# Tuning a helical minibinder against a bacterial PTS EIIB domain

The surface this binder covers belongs to a bacterial PTS EIIB type-4 domain-containing protein. It takes in a loop running into a helix, plus a neighbouring helical stretch where hydrophobic and charged side chains sit together. The 71-residue minibinder lies across it with its second and third helices. All structures and binding effects here are computer predictions, not measurements.

Target sequence: MSKPAAFLRIDDRLIHGQVIVGWLPEVKPDRLLVVNDKISEDFMRQELMALSVPPEIELKFYSTGEIAAEEVSEHSFILVASPRDAWECLQKGIAPRRFNVGGMHSRDDKEEIFEALHVDNEDRRYFDMILDLGIAPVFQPTPQNEPMPLGDIL

Starting binder: MIRPEDYPRLRGLSPEEIDREMEERVRRAKPLVERFKERKRRGGDLEELEELMEEVDEHFEIYAFLYELRQ

Folding the sequences together gives this model.
């Protein structure tokens, strides 16, 4: 029914230094699955992102419509850019052992909680829905940062 | 991260200039990634690895911004 994954991270920059240097060595996944509609169509940007990923990690790109539970293993690291996209993965039956909130830097109408954590009402709604599934997001940009359960700060 | 003062300059580029700048970002990023991989294999410390990846990230962010402008 559900497919366990090692790690799901919300990071609006997707693959960047905090992931490459920090989280990949910490999680040690066999697969890095980027789920993002724009990136799934941007092959040059996919190629650039792949440059930094260690060769022992299989990097795959999906749209939110393409991602399926059979693509996921208990050693998978899933990257999404928003709580909405995280929710889409969860609705497909993906069950992360750790749910990380690493970076949400959008501004516009969003409330700044921390420099790396901005939320609006839609984000809050999706986080509430995720919490209702019994999944507890943890805000932690890097492994060296103090982990903060999202329910304690939102 | 793209500095706020760089946005007007990047937005002012012609399509041909955007294409050249995107190619330049790839050209500059590749040797930095290779240096990052080499330092990682030799056990480079965390600060060195982070600094190299920050440099790489800047090129990728500029590339991504220009790609969106090109659309």
């Amino acid at each position: 029914m559900s497919k366990p994954a090692a790690f799901l991270r919300i990071d609006d920059r997707l693959i960047h230094g905090q992931v490459i240097v920090g989280w990949l060595p910490e999680v040690k996944p066999d697969r890095l699955l980027v789920v993002n509609d724009k990136i799934s169509e941007d092959f040059m940007r996919q190629e650039l992102m792949a440059l930094s990923v260690p060769p022992e990690i299989e990097l795959k790109f999906y749209s939110t419509g393409e991602i399926a539970a059979e693509e996921v293993s208990e050693h998978s690291f899933i990257l999404v850019a928003s709580p909405r996209d995280a929710w889409e993965c969860l609705q497909k039956g993906i069950a992360p052992r750790r749910f990380n909130v690493g970076g949400m830097h959008s501004r516009d109408d969003k409330e700044e909680i921390f420099e790396a954590l901005h939320v609006d009402n839609e984000d809050r709604r999706y986080f509430d829905m995720i919490l209702d599934l019994g999944i507890a997001p943890v805000f932690q940009p890097t492994p060296q940062n103090e982990p903060m359960p999202l329910g304690d700060i939102l | 991260m793209i500095r706020p003062e760089d946005y007007p300059r990047l937005r002012g580029l012609s399509p041909e200039e955007i294409d050249r700048e995107m190619e330049e970002r790839v050209r500059r990023a590749k040797p930095l990634v290779e240096r990052f991989k080499e330092r990682k294999r030799r056990g480079g410390d965390l600060e060195e690895l982070e600094e190299l990846m920050e440099e790489v990230d800047e090129h990728f962010e500029i590339y991504a911004f220009l790609y969106e402008l090109r659309q």

Each variant is built on the running best, initially the starting binder, and compared with it. Mutations are always in the binder.

## 1. F60L

F60, on binder helix 3, rests against target L48. Variant F60L is predicted to behave much like the running best, so it is set aside. Leucine still reaches L48, and binder K30 picks up target L51. A smaller hydrophobic side chain seems adequate here.

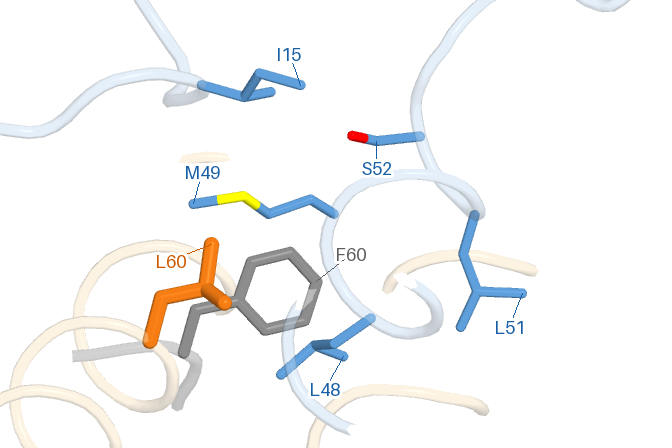
F60L near target I15, L48, M49, L51 and S52, with the old side chain gray, the new one orange and target residues blue. These views use one predicted model apiece and draw its polar contacts as dashes; the description keeps to bonds found in a majority of the models.

## 2. M53A

Let's talk about M53A, which shortens a helix 3 methionine spanning target G17, I20, V21 and S52. It hurts predicted binding, and M53 stays. Alanine reaches only G17, probably leaving the hydrophobic surface of I20 and V21 less well covered.

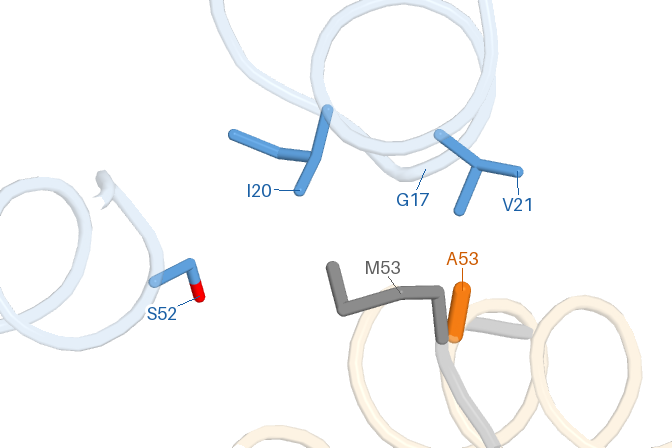
M53A beside target G17, I20, V21 and S52.

## 3. D57V/F65L

On helix 3, D57 sits against target H16 and hydrogen-bonds to the backbone of target G17, while F65 makes no lasting target contact. With D57V/F65L installed, the binder is expected to prove far inferior, and the pair is dropped. It can no longer be placed reliably on the target. Valine's side chain cannot hydrogen-bond, which makes D57V the likelier cause, though F65L may contribute.

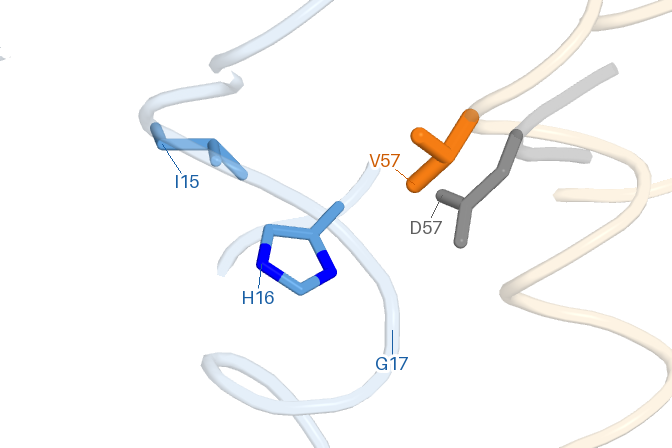
D57V beside target I15, H16 and G17.

## 4. M1Q/D57S

Now for M1Q/D57S, which replaces a terminal loop residue grazing target R13 and the same aspartate at target H16 and G17. Predicted binding gets much worse, and the starting binder remains the running best. Again there is no trustworthy bound arrangement. Serine is polar, but may lack the reach and charge this site needs; the effect of M1Q cannot be separated out.

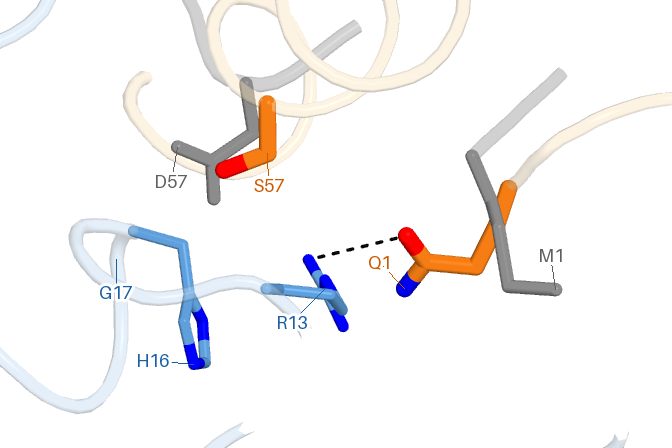
M1Q/D57S with target R13, H16 and G17.

## 5. R25Q/V33A

On helix 2, R25 has no consistent target partner and V33 touches target L51. Once R25Q/V33A is introduced, the binder becomes much tighter in the prediction, and this is the new running best.

A33 still meets L51, and Q25 brushes target L48. Nearby, binder E23 gains target M44, binder K30 gains L51, and binder V26 moves from L48 to target E47. Perhaps the smaller alanine lets helix 2 settle differently, but the credit belongs to the pair.

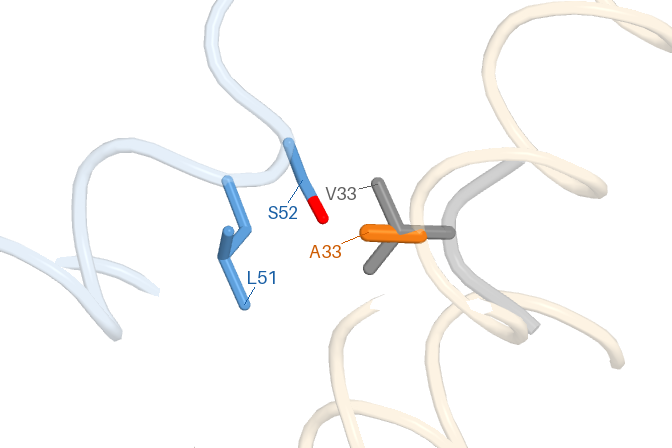
V33A beside target L51 and S52.

## 6. A33I/L49F

A33 contacts target L51, and L49 on helix 3 contacts target V21. Variant A33I/L49F is modelled as a compromised binder and is not kept.

Both replacements retain those partners, and I33 adds target S52. However, binder K30 loses a salt bridge to target E47, binder V26 slips back to target L48, and binder F36 loses S52. Despite some new contacts elsewhere, extra bulk at either position may disturb how the helices sit.

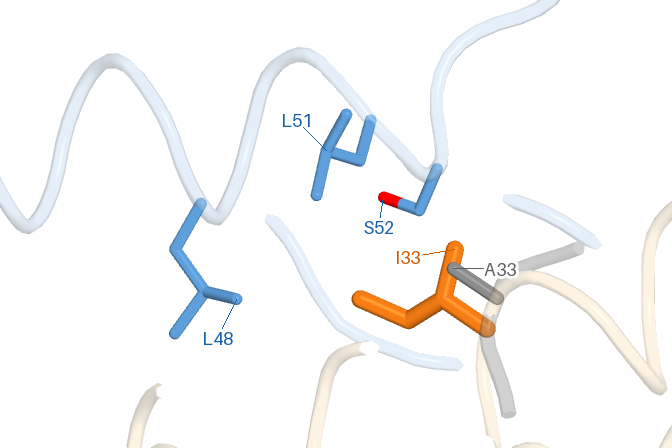
A33I among target L48, L51 and S52.

## 7. L49Y/Y63W

Consider L49Y/Y63W. L49 touches target V21, while Y63 on helix 3 lies against target D42, M44, R45 and L48, hydrogen-bonding to D42 and the R45 backbone. The pair badly hurts predicted binding and is discarded.

Y49 still touches V21. W63 keeps M44, R45 and L48 but loses the hydrogen bonds, although binder Y67 now bonds to D42. Binder E23 and V26 also lose M44. The missing hydroxyl at 63 or the larger, more polar residue at 49 could be responsible.

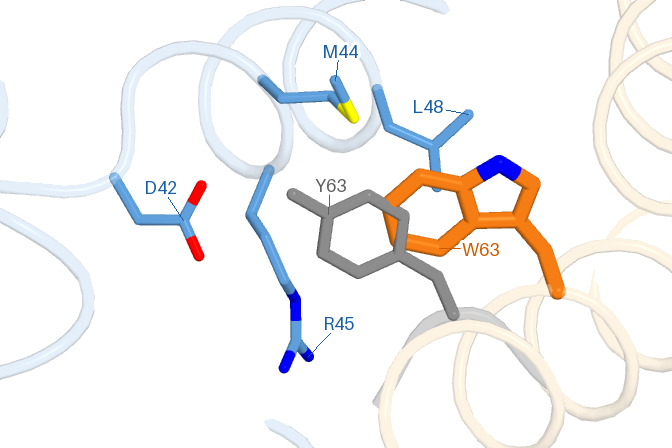
Y63W with target D42, M44, R45 and L48.

## 8. Y63I/Y67S

Y63 has the contacts just described, and Y67, a turn further along, leans on target D42 and R45. With Y63I/Y67S in place, the computed binding is far inferior, so both tyrosines stay. I63 reaches only target L48, and S67 trades its broader contact for a hydrogen bond to D42. That bond probably cannot make up for the surface the rings cover.

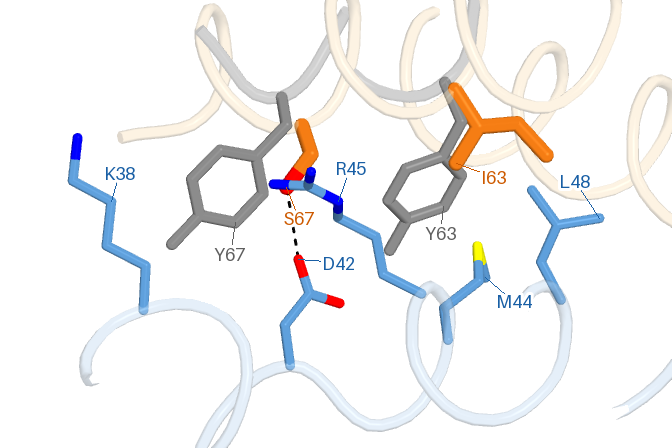
Y63I/Y67S near target K38, D42, M44, R45 and L48.

## 9. A29L/Y63W

A29 on helix 2 only skims target L48 and L51, while Y63 bonds to target D42 and the R45 backbone. When it comes to A29L/Y63W, predicted binding stays about where it was, and the running best is unchanged.

W63 again loses the hydrogen bonds, but L29 settles against L51 and binder E68 forms a salt bridge with R45. Either these gains offset a cost of tryptophan, or tryptophan is tolerated and L49Y is the main problem in variant 7.

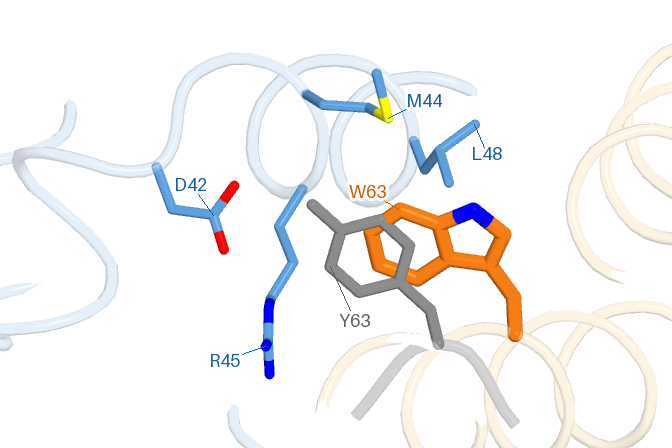
Y63W against target D42, M44, R45 and L48.

## 10. F60L

In the running best, F60 contacts target R45, L48 and M49. Once F60L is introduced, the binder is predicted to become tighter, and the mutation joins R25Q/V33A in the running best.

L60 keeps L48 and M49 and releases R45, while binder V26 regains L48. The same mutation is neutral in variant 1, so its value depends on the background. Leucine may fit better once helix 2 has rearranged its contacts.

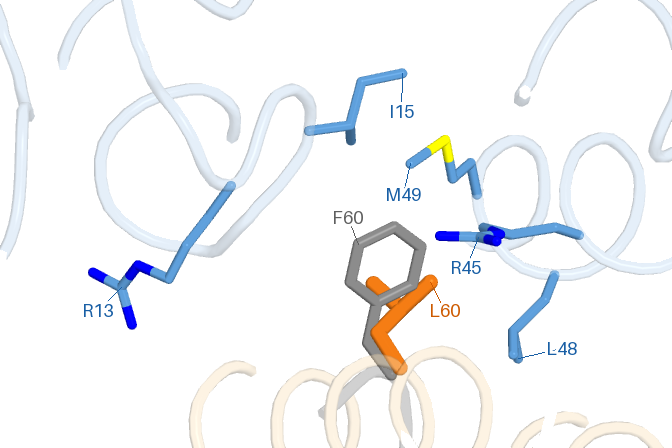
F60L with target R13, I15, R45, L48 and M49.

## 11. E47A/E51R

The binder's own E47 and E51, on helix 3, have no persistent contact with the target. Variant E47A/E51R behaves about like the running best in the calculation and is not carried forward. Neither new residue engages the target, which probably explains why a sizeable charge change matters so little.

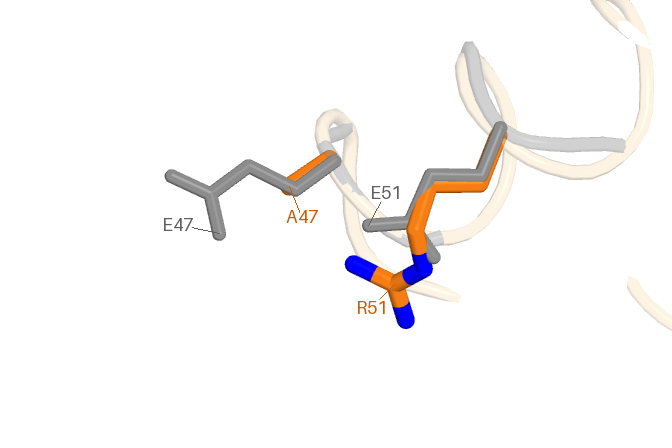
E47A/E51R, with no target residue close enough to draw.

## 12. K30R/D57R

Let's look at K30R/D57R. K30 forms a salt bridge with target E47 and touches target L51, while D57 engages target H16 and G17. The pair severely hurts predicted binding and is rejected. No dependable model of the complex emerges. K30R preserves charge, whereas D57R reverses it and removes a hydrogen-bond acceptor, so D57R is the stronger suspect.

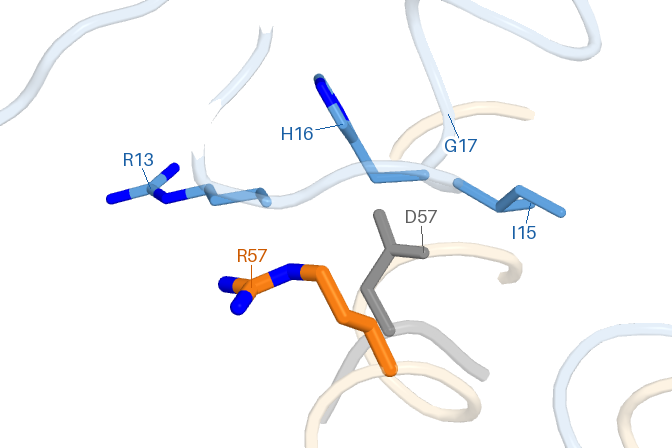
D57R near target R13, I15, H16 and G17.

## 13. Y7R/Q25R

Y7 on helix 1 has no regular target contact, and Q25 just grazes target L48. With Y7R/Q25R installed, the binder is expected to be far inferior, so neither is kept. The contacts are essentially unchanged and do not explain the result. Y7 might support the binder's fold, or glutamine at 25 might matter more than its light contact suggests.

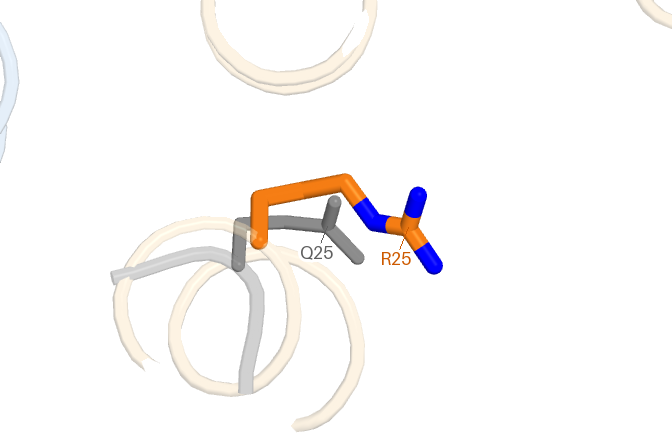
Q25R, with no target residue near enough to show.

## 14. A33V/M53Q

A33 meets target L51, and M53 covers target G17, I20, V21 and S52. As for A33V/M53Q, modelled binding gets much worse, and the running best stands.

V33 still touches L51, while Q53 retains G17, I20 and V21 and hydrogen-bonds to S52. Elsewhere, binder F36 loses S52 and binder L49 loses V21. This suggests a shift in seating, which this variant alone cannot assign to either mutation.

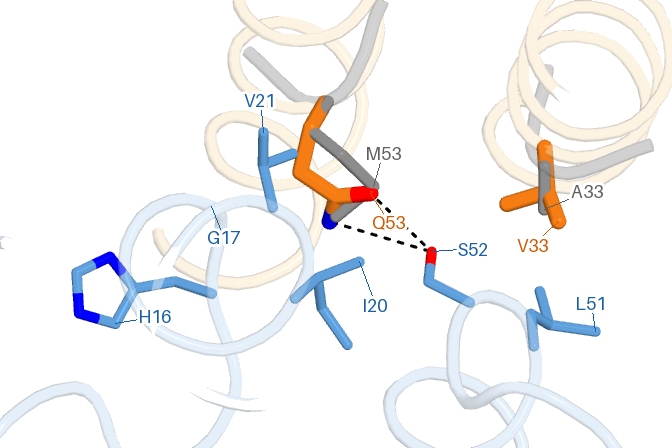
A33V/M53Q with target H16, G17, I20, V21, L51 and S52.

## 15. V56H/D57Q

V56 on helix 3 lightly touches target S52, and D57 contacts target H16 and the G17 backbone. Once V56H/D57Q is introduced, predicted binding becomes far weaker, and the pair is dropped.

Q57 stays against H16 but loses the backbone hydrogen bond, and H56 only brushes target L48. Binder E23, V26 and L49 lose contacts too. The missing bond is a plausible cause, though histidine may add its own penalty.

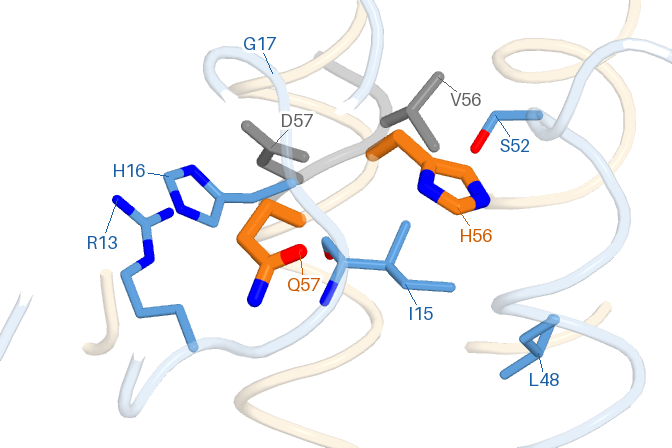
V56H/D57Q near target R13, I15, H16, G17, L48 and S52.

## 16. M53Q

Here the methionine spanning target G17, I20, V21 and S52 changes alone. Variant M53Q is predicted to be roughly equivalent to the running best, so M53 is retained.

Glutamine covers G17, I20 and V21 and hydrogen-bonds to S52, although binder V26 loses target M44 and binder Y63 loses its bond to the target R45 backbone. Set beside M53A, this suggests that length matters more than strict hydrophobicity. It also points to A33V, alone or in combination, as the trouble in variant 14.

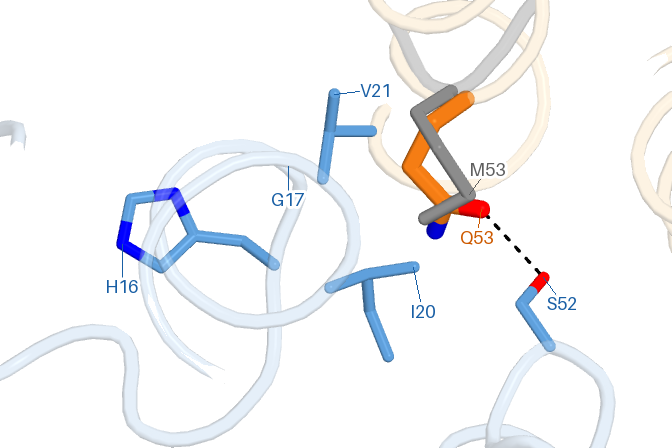
M53Q beside target H16, G17, I20, V21 and S52.

## The resulting design

The overall best is R25Q/V33A/F60L. It is predicted to bind far better than the starting binder, with a confidently modelled interface.

Final binder: MIRPEDYPRLRGLSPEEIDREMEEQVRRAKPLAERFKERKRRGGDLEELEELMEEVDEHLEIYAFLYELRQ

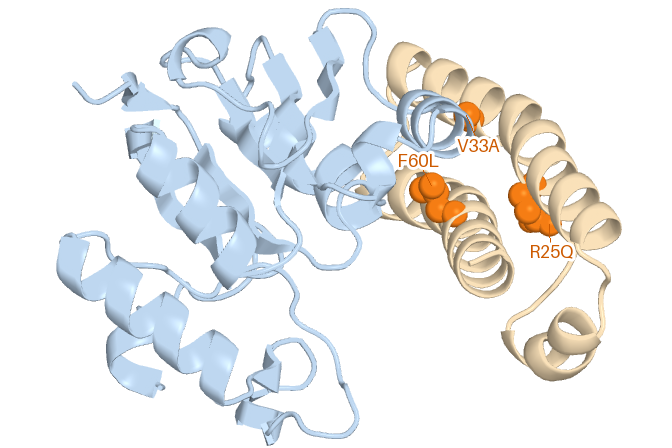
The whole final complex, with the target pale blue, the binder pale orange and the R25Q/V33A/F60L side chains as orange spheres.

## What this target wants from a binder

Around target L48, M49 and L51, the predictions favor modest hydrophobic side chains on the binder: V26, A33 and, with Q25 and A33 present, L60. Binder K30 borders this patch with a salt bridge to target E47, and binder K37 hydrogen-bonds to the L51 backbone.

At target H16 and G17, they favor aspartate at binder position 57. Every variant replacing it is predicted to be far worse, although each carries a second mutation. Next door, target I20 and V21 are covered by binder F36 and a long side chain at 53, either methionine or glutamine, with binder L49 also meeting V21.

Around target D42 and R45, the predictions favor aromatic coverage from binder Y63 and Y67, with tryptophan at 63 tolerated in one pairing. Binder E23 against target M44, and a salt bridge from binder E68 to target K38, complete that end.

The modelled results argue against replacing D57, cutting 53 back to alanine, or removing both tyrosine rings. More tentatively, since the evidence comes from paired mutations, they discourage valine or isoleucine at 33, aromatics at 49, and arginines at 7 and 25 together.